# Mutating a minibinder against a DinB-like protein

The target is a DinB-like domain-containing protein from Gimesia.

Target sequence: MRSQSKWASEKLKLLESSRERLARVINRLGTEGFDRRIRDGWTVKEMLAHLAFWEETSLPVIQGMFRGGPEIPVEEWYGGTDLEIAPDAPWPDADTHNEREARWARSHTHTEVLDRLQNARQLLMNVTASVTDEEGDGQIGQHLTEMFHHTDSHLAELESIAVS

Starting binder sequence: MEYPGISLTIESFNKYKKYIAESEEYYPRRSFYLAFGIWNLARYFAEEYGDEEAKEIKRLAEEVLYYLLEKYGKKYEDFKEVIEYVERNR

Structure prediction before any mutation:
Amino acid sequence: MRSQSKWASEKLKLLESSRERLARVINRLGTEGFDRRIRDGWTVKEMLAHLAFWEETSLPVIQGMFRGGPEIPVEEWYGGTDLEIAPDAPWPDADTHNEREARWARSHTHTEVLDRLQNARQLLMNVTASVTDEEGDGQIGQHLTEMFHHTDSHLAELESIAVS
Amino acid sequence: MEYPGISLTIESFNKYKKYIAESEEYYPRRSFYLAFGIWNLARYFAEEYGDEEAKEIKRLAEEVLYYLLEKYGKKYEDFKEVIEYVERNR
């Protein structure tokens, strides 16, 4: 049986804590809370789909680009060639992706959105568990750390709403 | 702490297949690389831990990859390169 790296073990503890916080927030909000608006006009449900979409990117970025798959341009990881991007738009075109994921969330139930987010979190945890100490010191570790912080910032917003 | 196996289940993977079927028109390349990412992750746990559920998830991800290759592979030439990699490492 192979052992987890030290990097992976430390980050999995953070992800478990994050998962527990998310579960508490969801319980406090209840099903009616999913339709509440937060910043920029998103509902809670739309925010959860947003989190799932971006956490899912750990798969194409880590398992594709950094671990033996073909090298592809970063702007194509999120479907850049599948989207119209204004010539001067920043890369990636986050607003376009965010709008499409919000639309997906609106056409799905609270349960379906939660299932997707839970699956995305499981994938992120599995990717994290596979990271060696050497990889954790490099680009893989940097990408994953950015994903952890992205989720934490939105989770803090959700916690703020849940108490009000 | 030792990892006991891949936490993504076959049931959860089938829900991802459903999401891919709903979104592939908007995200054909992303959908393909999501399936490839799941394949590669499942292969890792199948090889490193002998995880039987990971072996089946790997096989199911291959089916999705071949489906997307057949449907979109003429438009995205890199899909063929990925499939060749998969076949060498199956």

Every structure and outcome described here comes from computational prediction, and none has been measured.

## 1. Position 48

With aspartate in place of Glu48, in the binder's second helix, the variant comes out about level with the starting design in the prediction. Glutamate lies against the target's Arg2 and forms a salt bridge with it. The shorter aspartate gives up the packing but keeps the bridge, so either acid seems to serve. The starting design remains the current lead.

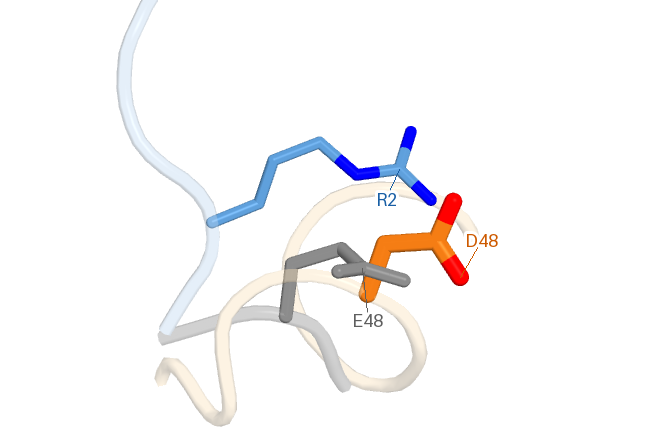
Aspartate in place of Glu48 beside the target's Arg2, with the old side chain gray, the new one orange and target residues blue. Each close-up shows one of several predicted models, with close polar atoms joined by dashes; the text counts only contacts that most of the models share.

## 2. Positions 30 and 34

Tyrosine in place of Arg30 and phenylalanine in place of Leu34, both in the second helix, put the variant ahead in the prediction. Arg30 touches the target's Phe53, hydrogen-bonds to its backbone and pairs with Glu56, but also sits near the target's positive Arg116. Tyr30 instead rests against the target's Phe53, Pro60, Trp91 and Pro92. Phe34 keeps the leucine's contact with the target's Leu59.

An aromatic ring plausibly suits this patch of rings and prolines, and it removes a likely charge repulsion, although the two mutations cannot be credited separately. Both are carried forward.

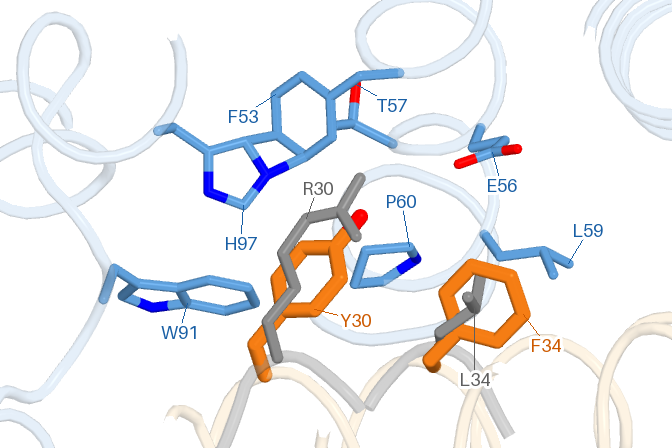
Tyrosine in place of Arg30 and phenylalanine in place of Leu34, with the target's Phe53, Glu56, Leu59, Pro60 and Trp91.

## 3. Positions 26 and 36

This variant has lysine in place of Tyr26 and serine in place of Phe36, and it comes out far behind the current lead in the prediction. Tyr26, in the first helix, only grazes the target's Pro87, while Phe36, in the second, covers the target's Gly64 and Gly68. Neither replacement holds a steady contact, and the binder shifts on the target.

Glycines leave backbone exposed for a flat ring to lie on, which a small serine cannot imitate. That may explain the loss, though the lysine could contribute. Both mutations are dropped.

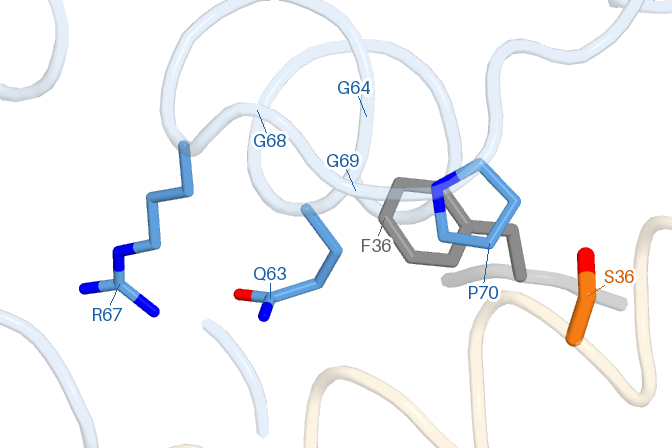
Serine in place of Phe36, near the target's Gln63, Gly64, Gly68 and Pro70.

## 4. Position 28

Glutamine in place of Pro28 makes little difference to the prediction. The proline, at the start of the second helix, merely brushes the target's Pro87, and glutamine finds no lasting partner. There appears to be little here to lose, and the current lead stands.

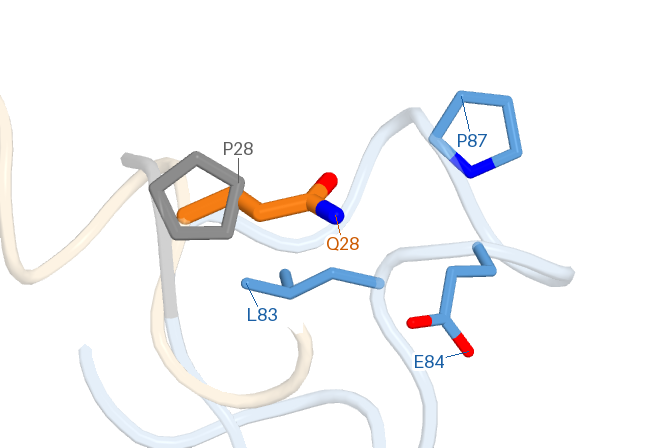
Glutamine in place of Pro28, with the target's Leu83, Glu84 and Pro87.

## 5. Positions 19, 26 and 30

Combining tryptophan in place of Tyr19, asparagine in place of Tyr26 and tryptophan in place of Tyr30 leaves the variant behind in the prediction. At 19 and 26, both in the first helix, faint contacts give way to no stable ones. Trp30 keeps the target's Phe53 and Pro60 and adds Thr57, but loses Trp91 and Pro92.

The larger ring may fit less well between the target's helix and loop, but any of the three mutations could be responsible. None is kept.

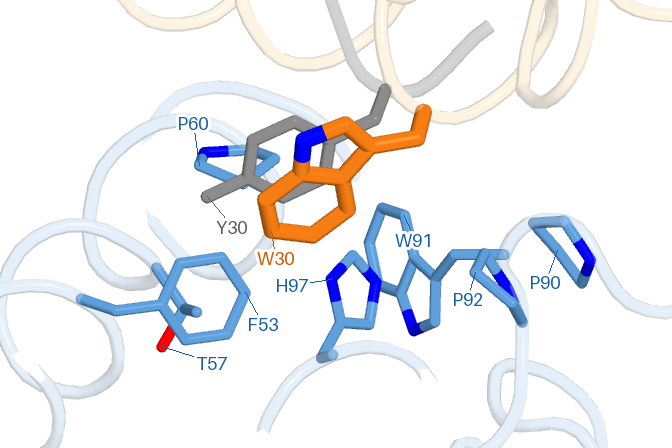
Tryptophan in place of Tyr30, among the target's Phe53, Thr57, Pro60, Trp91 and Pro92.

## 6. Position 1

The prediction is roughly unchanged by phenylalanine in place of the binder's Met1. Neither side chain settles on the target from the tip of this opening loop, so a hydrophobic ring here does not by itself create a contact. The methionine stays.

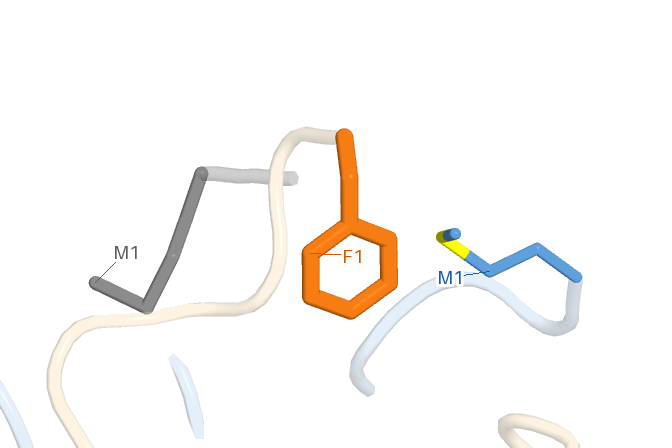
Phenylalanine in place of the binder's Met1, near the target's Met1, with the old binder laid onto the new pose.

## 7. Position 30

Given valine in place of Tyr30, the variant falls behind the current lead in the prediction. Valine still touches the target's loop at Trp91 and Pro92 but no longer reaches Phe53 and Pro60 on the helix. This single mutation suggests that tyrosine is useful because it spans both surfaces, and that being hydrophobic is not enough. Tyr30 is retained.

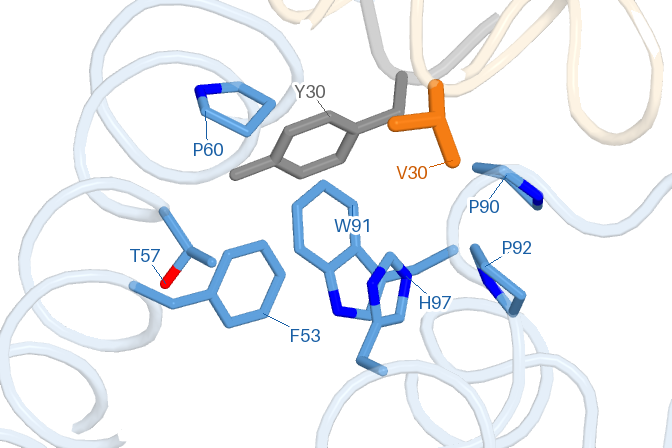
Valine in place of Tyr30, with the target's Phe53, Pro60, Trp91 and Pro92.

## 8. Positions 25, 27 and 37

Lysine in place of Glu25, asparagine in place of Tyr27 and proline in place of Gly37 together come out far behind in the prediction. The variant cannot be placed reliably on the target, so its new contacts are unknown.

In the current lead, Glu25 has no regular partner, Tyr27 reaches from a loop to the target's Leu83, Pro92 and Arg100, and Gly37 lightly touches the target's Leu59, Gln63 and Gly64. Losing the tyrosine ring could matter. So could a proline within the second helix, since proline lacks the backbone hydrogen that helical bonding needs. All three are discarded.

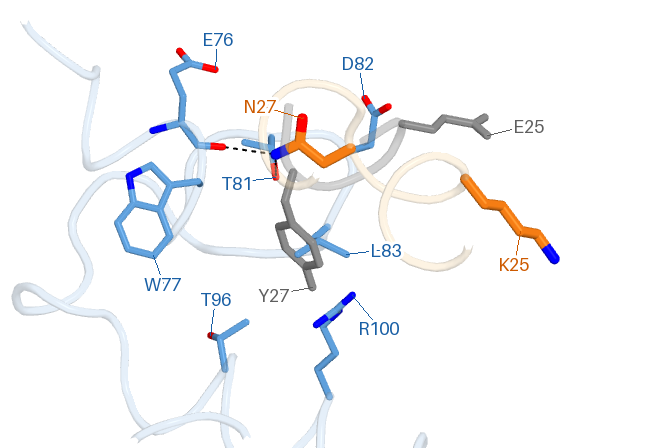
Asparagine in place of Tyr27 and lysine in place of Glu25, with the target's Asp82, Leu83, Thr96 and Arg100.

## 9. Position 49

A variant with arginine in place of Tyr49 is about even with the current lead in the prediction. Both residues lean from the second helix onto the target's Met1. The hydrocarbon stretch of arginine can apparently stand in for the ring at this edge, and the mutation is not adopted.

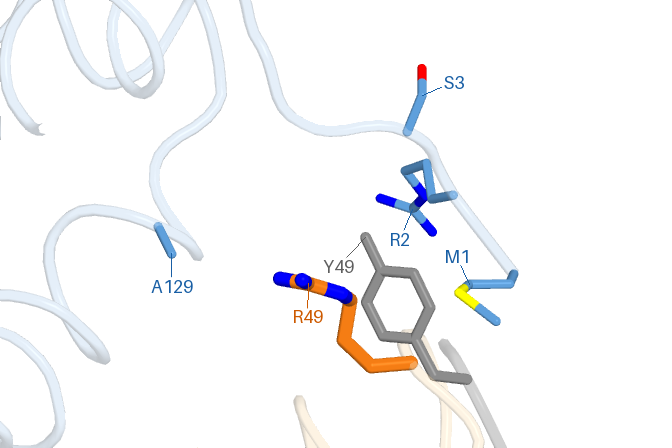
Arginine in place of Tyr49, beside the target's Met1, Arg2 and Ser3.

## 10. Position 19

Arginine in place of Tyr19 comes out ahead in the prediction. The tyrosine only skims the target's Phe53, Glu56, Arg100 and Arg116. Arginine packs against the target's Glu56 and Arg116 and forms salt bridges with Glu56 and Glu101.

A long, positive side chain seems to suit these acids well enough to offset the nearby charge of the target's Arg116. This variant becomes the current lead.

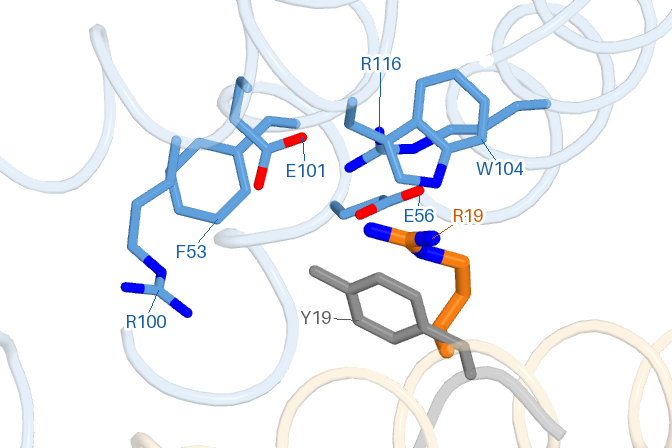
Arginine in place of Tyr19, with the target's Glu56, Glu101, Trp104 and Arg116.

## 11. Position 4

With lysine in place of Pro4, in the opening loop, the variant moves ahead in the prediction. Proline hardly touches the target's Gln4, and lysine makes no consistent contact. Elsewhere, the binder's Phe34 gains the target's Leu123, while the binder's Arg19 loses its bridge to Glu101. These contacts do not clearly explain the gain. Lys4 is carried forward.

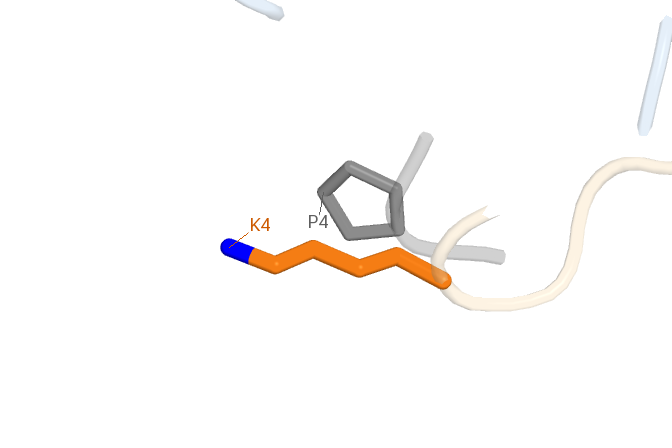
Lysine in place of Pro4, with no target residue close enough to be drawn.

## 12. Position 6

Proline in place of Ile6 sets the variant behind in the prediction. Isoleucine sits against the target's Ala129, whereas proline makes only glancing contact with Gln122, Asn126 and Ala129. The binder's Phe34 also loses the target's Leu123. In this version of the loop, proline seems unable to seat itself, and the current lead keeps its isoleucine.

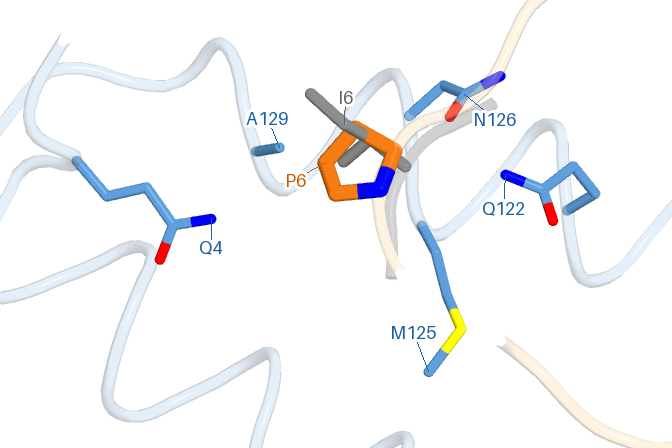
Proline in place of Ile6, with the target's Gln122, Met125, Asn126 and Ala129.

## 13. Positions 1, 5 and 6

Leucine in place of Met1, glutamate in place of Gly5 and proline in place of Ile6 bring the variant out ahead in the prediction. Where methionine has no fixed partner, Leu1 nestles among the target's Arg19, Leu22, Ala23, Leu117 and Gln118, and its backbone hydrogen-bonds to that arginine. Glu5 preserves the glycine's backbone hydrogen bond to the target's Gln122. Pro6 now packs against the target's Leu12, Met125 and Ala129. The binder's Glu2 and Tyr3 gain contacts too.

The whole loop appears to settle onto the target's helices. Since Pro6 alone falls behind, the gain presumably depends on one or both accompanying mutations. All three enter the current lead.

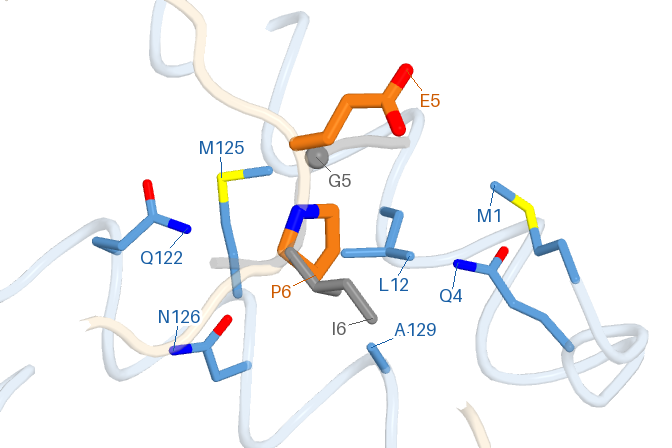
Proline in place of Ile6 and glutamate in place of Gly5, with the target's Leu12, Gln122, Met125 and Ala129.

## 14. Position 29

The variant with histidine in place of Arg29 comes out behind in the prediction. From the second helix, arginine hydrogen-bonds to the backbone of the target's Asp88 and lies along Pro90. Histidine trades these for the target's Trp77, and the binder's Tyr33 also loses Pro90. Arginine's reach probably helps hold this target loop, and it stays.

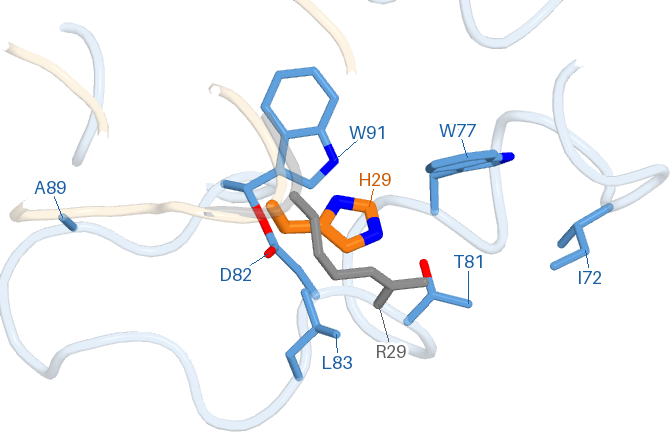
Histidine in place of Arg29, with the target's Trp77, Ala89 and Trp91.

## 15. Positions 19 and 37

Leucine in place of the binder's Arg19, together with proline in place of Gly37, comes out far behind in the prediction. Leu19 keeps the target's Trp104 and Arg116 but loses Glu56. Pro37 presses on the target's Leu59, Pro60 and Gln63, where glycine makes at most light contact, and the binder's Tyr30 and Tyr33 lose the target's Thr57 and Pro60, respectively.

Proline may distort the helix or crowd the interface. Both variants containing it fall far behind, though neither tests it alone. The current lead is unchanged.

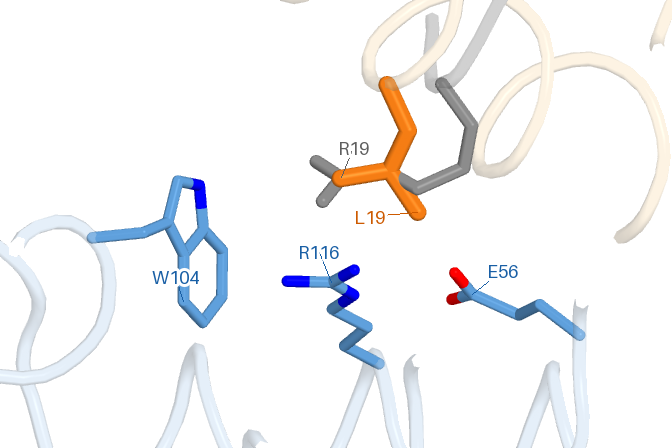
Leucine in place of the binder's Arg19, with the target's Glu56, Trp104 and Arg116.

## What the predictions favor

The best design is variant 13, which comes out far ahead of the start and has a confidently predicted interface. It carries the mutations to Leu1, Lys4, Glu5, Pro6, Arg19, Tyr30 and Phe34.

Final binder sequence: LEYKEPSLTIESFNKYKKRIAESEEYYPRYSFYFAFGIWNLARYFAEEYGDEEAKEIKRLAEEVLYYLLEKYGKKYEDFKEVIEYVERNR

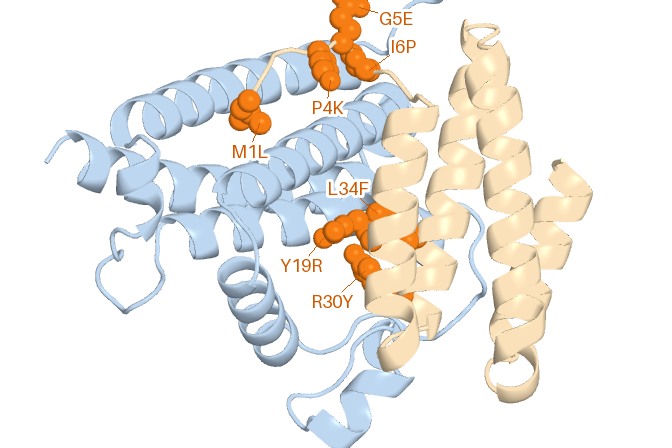
The final complex, with the target pale blue, the binder pale orange and the side chains that differ from the start as orange spheres.

The predictions favor an aromatic face on and beside the binder's second helix. Tyr30 spans the target's Pro60 and Trp91, Phe34 meets Leu59 and Leu123, Phe36 covers Gln63 and Gly68, and Tyr27 reaches Pro92 and Arg100. Tyr33, never mutated, also packs broadly there. Of these, only position 30 is tested alone, and tyrosine does better than valine.

Arginine is preferred at binder position 19, beside the target's Glu56, although its salt bridges do not persist in the final model. It is also preferred at 29, against the target's Asp88 and Pro90. In the opening loop, the predictions favor Lys4, for unclear reasons, and Leu1, Glu5 and Pro6 as a set, with the leucine and proline resting on hydrophobic patches of the target. Binder positions 28, 48 and 49 tolerate the mutations tried.

The predictions argue against valine at 30, histidine at 29 and Pro6 on its own. Less certainly, because these appear only in combinations, they argue against proline at 37 and against swapping the rings at 27 and 36 for small polar side chains.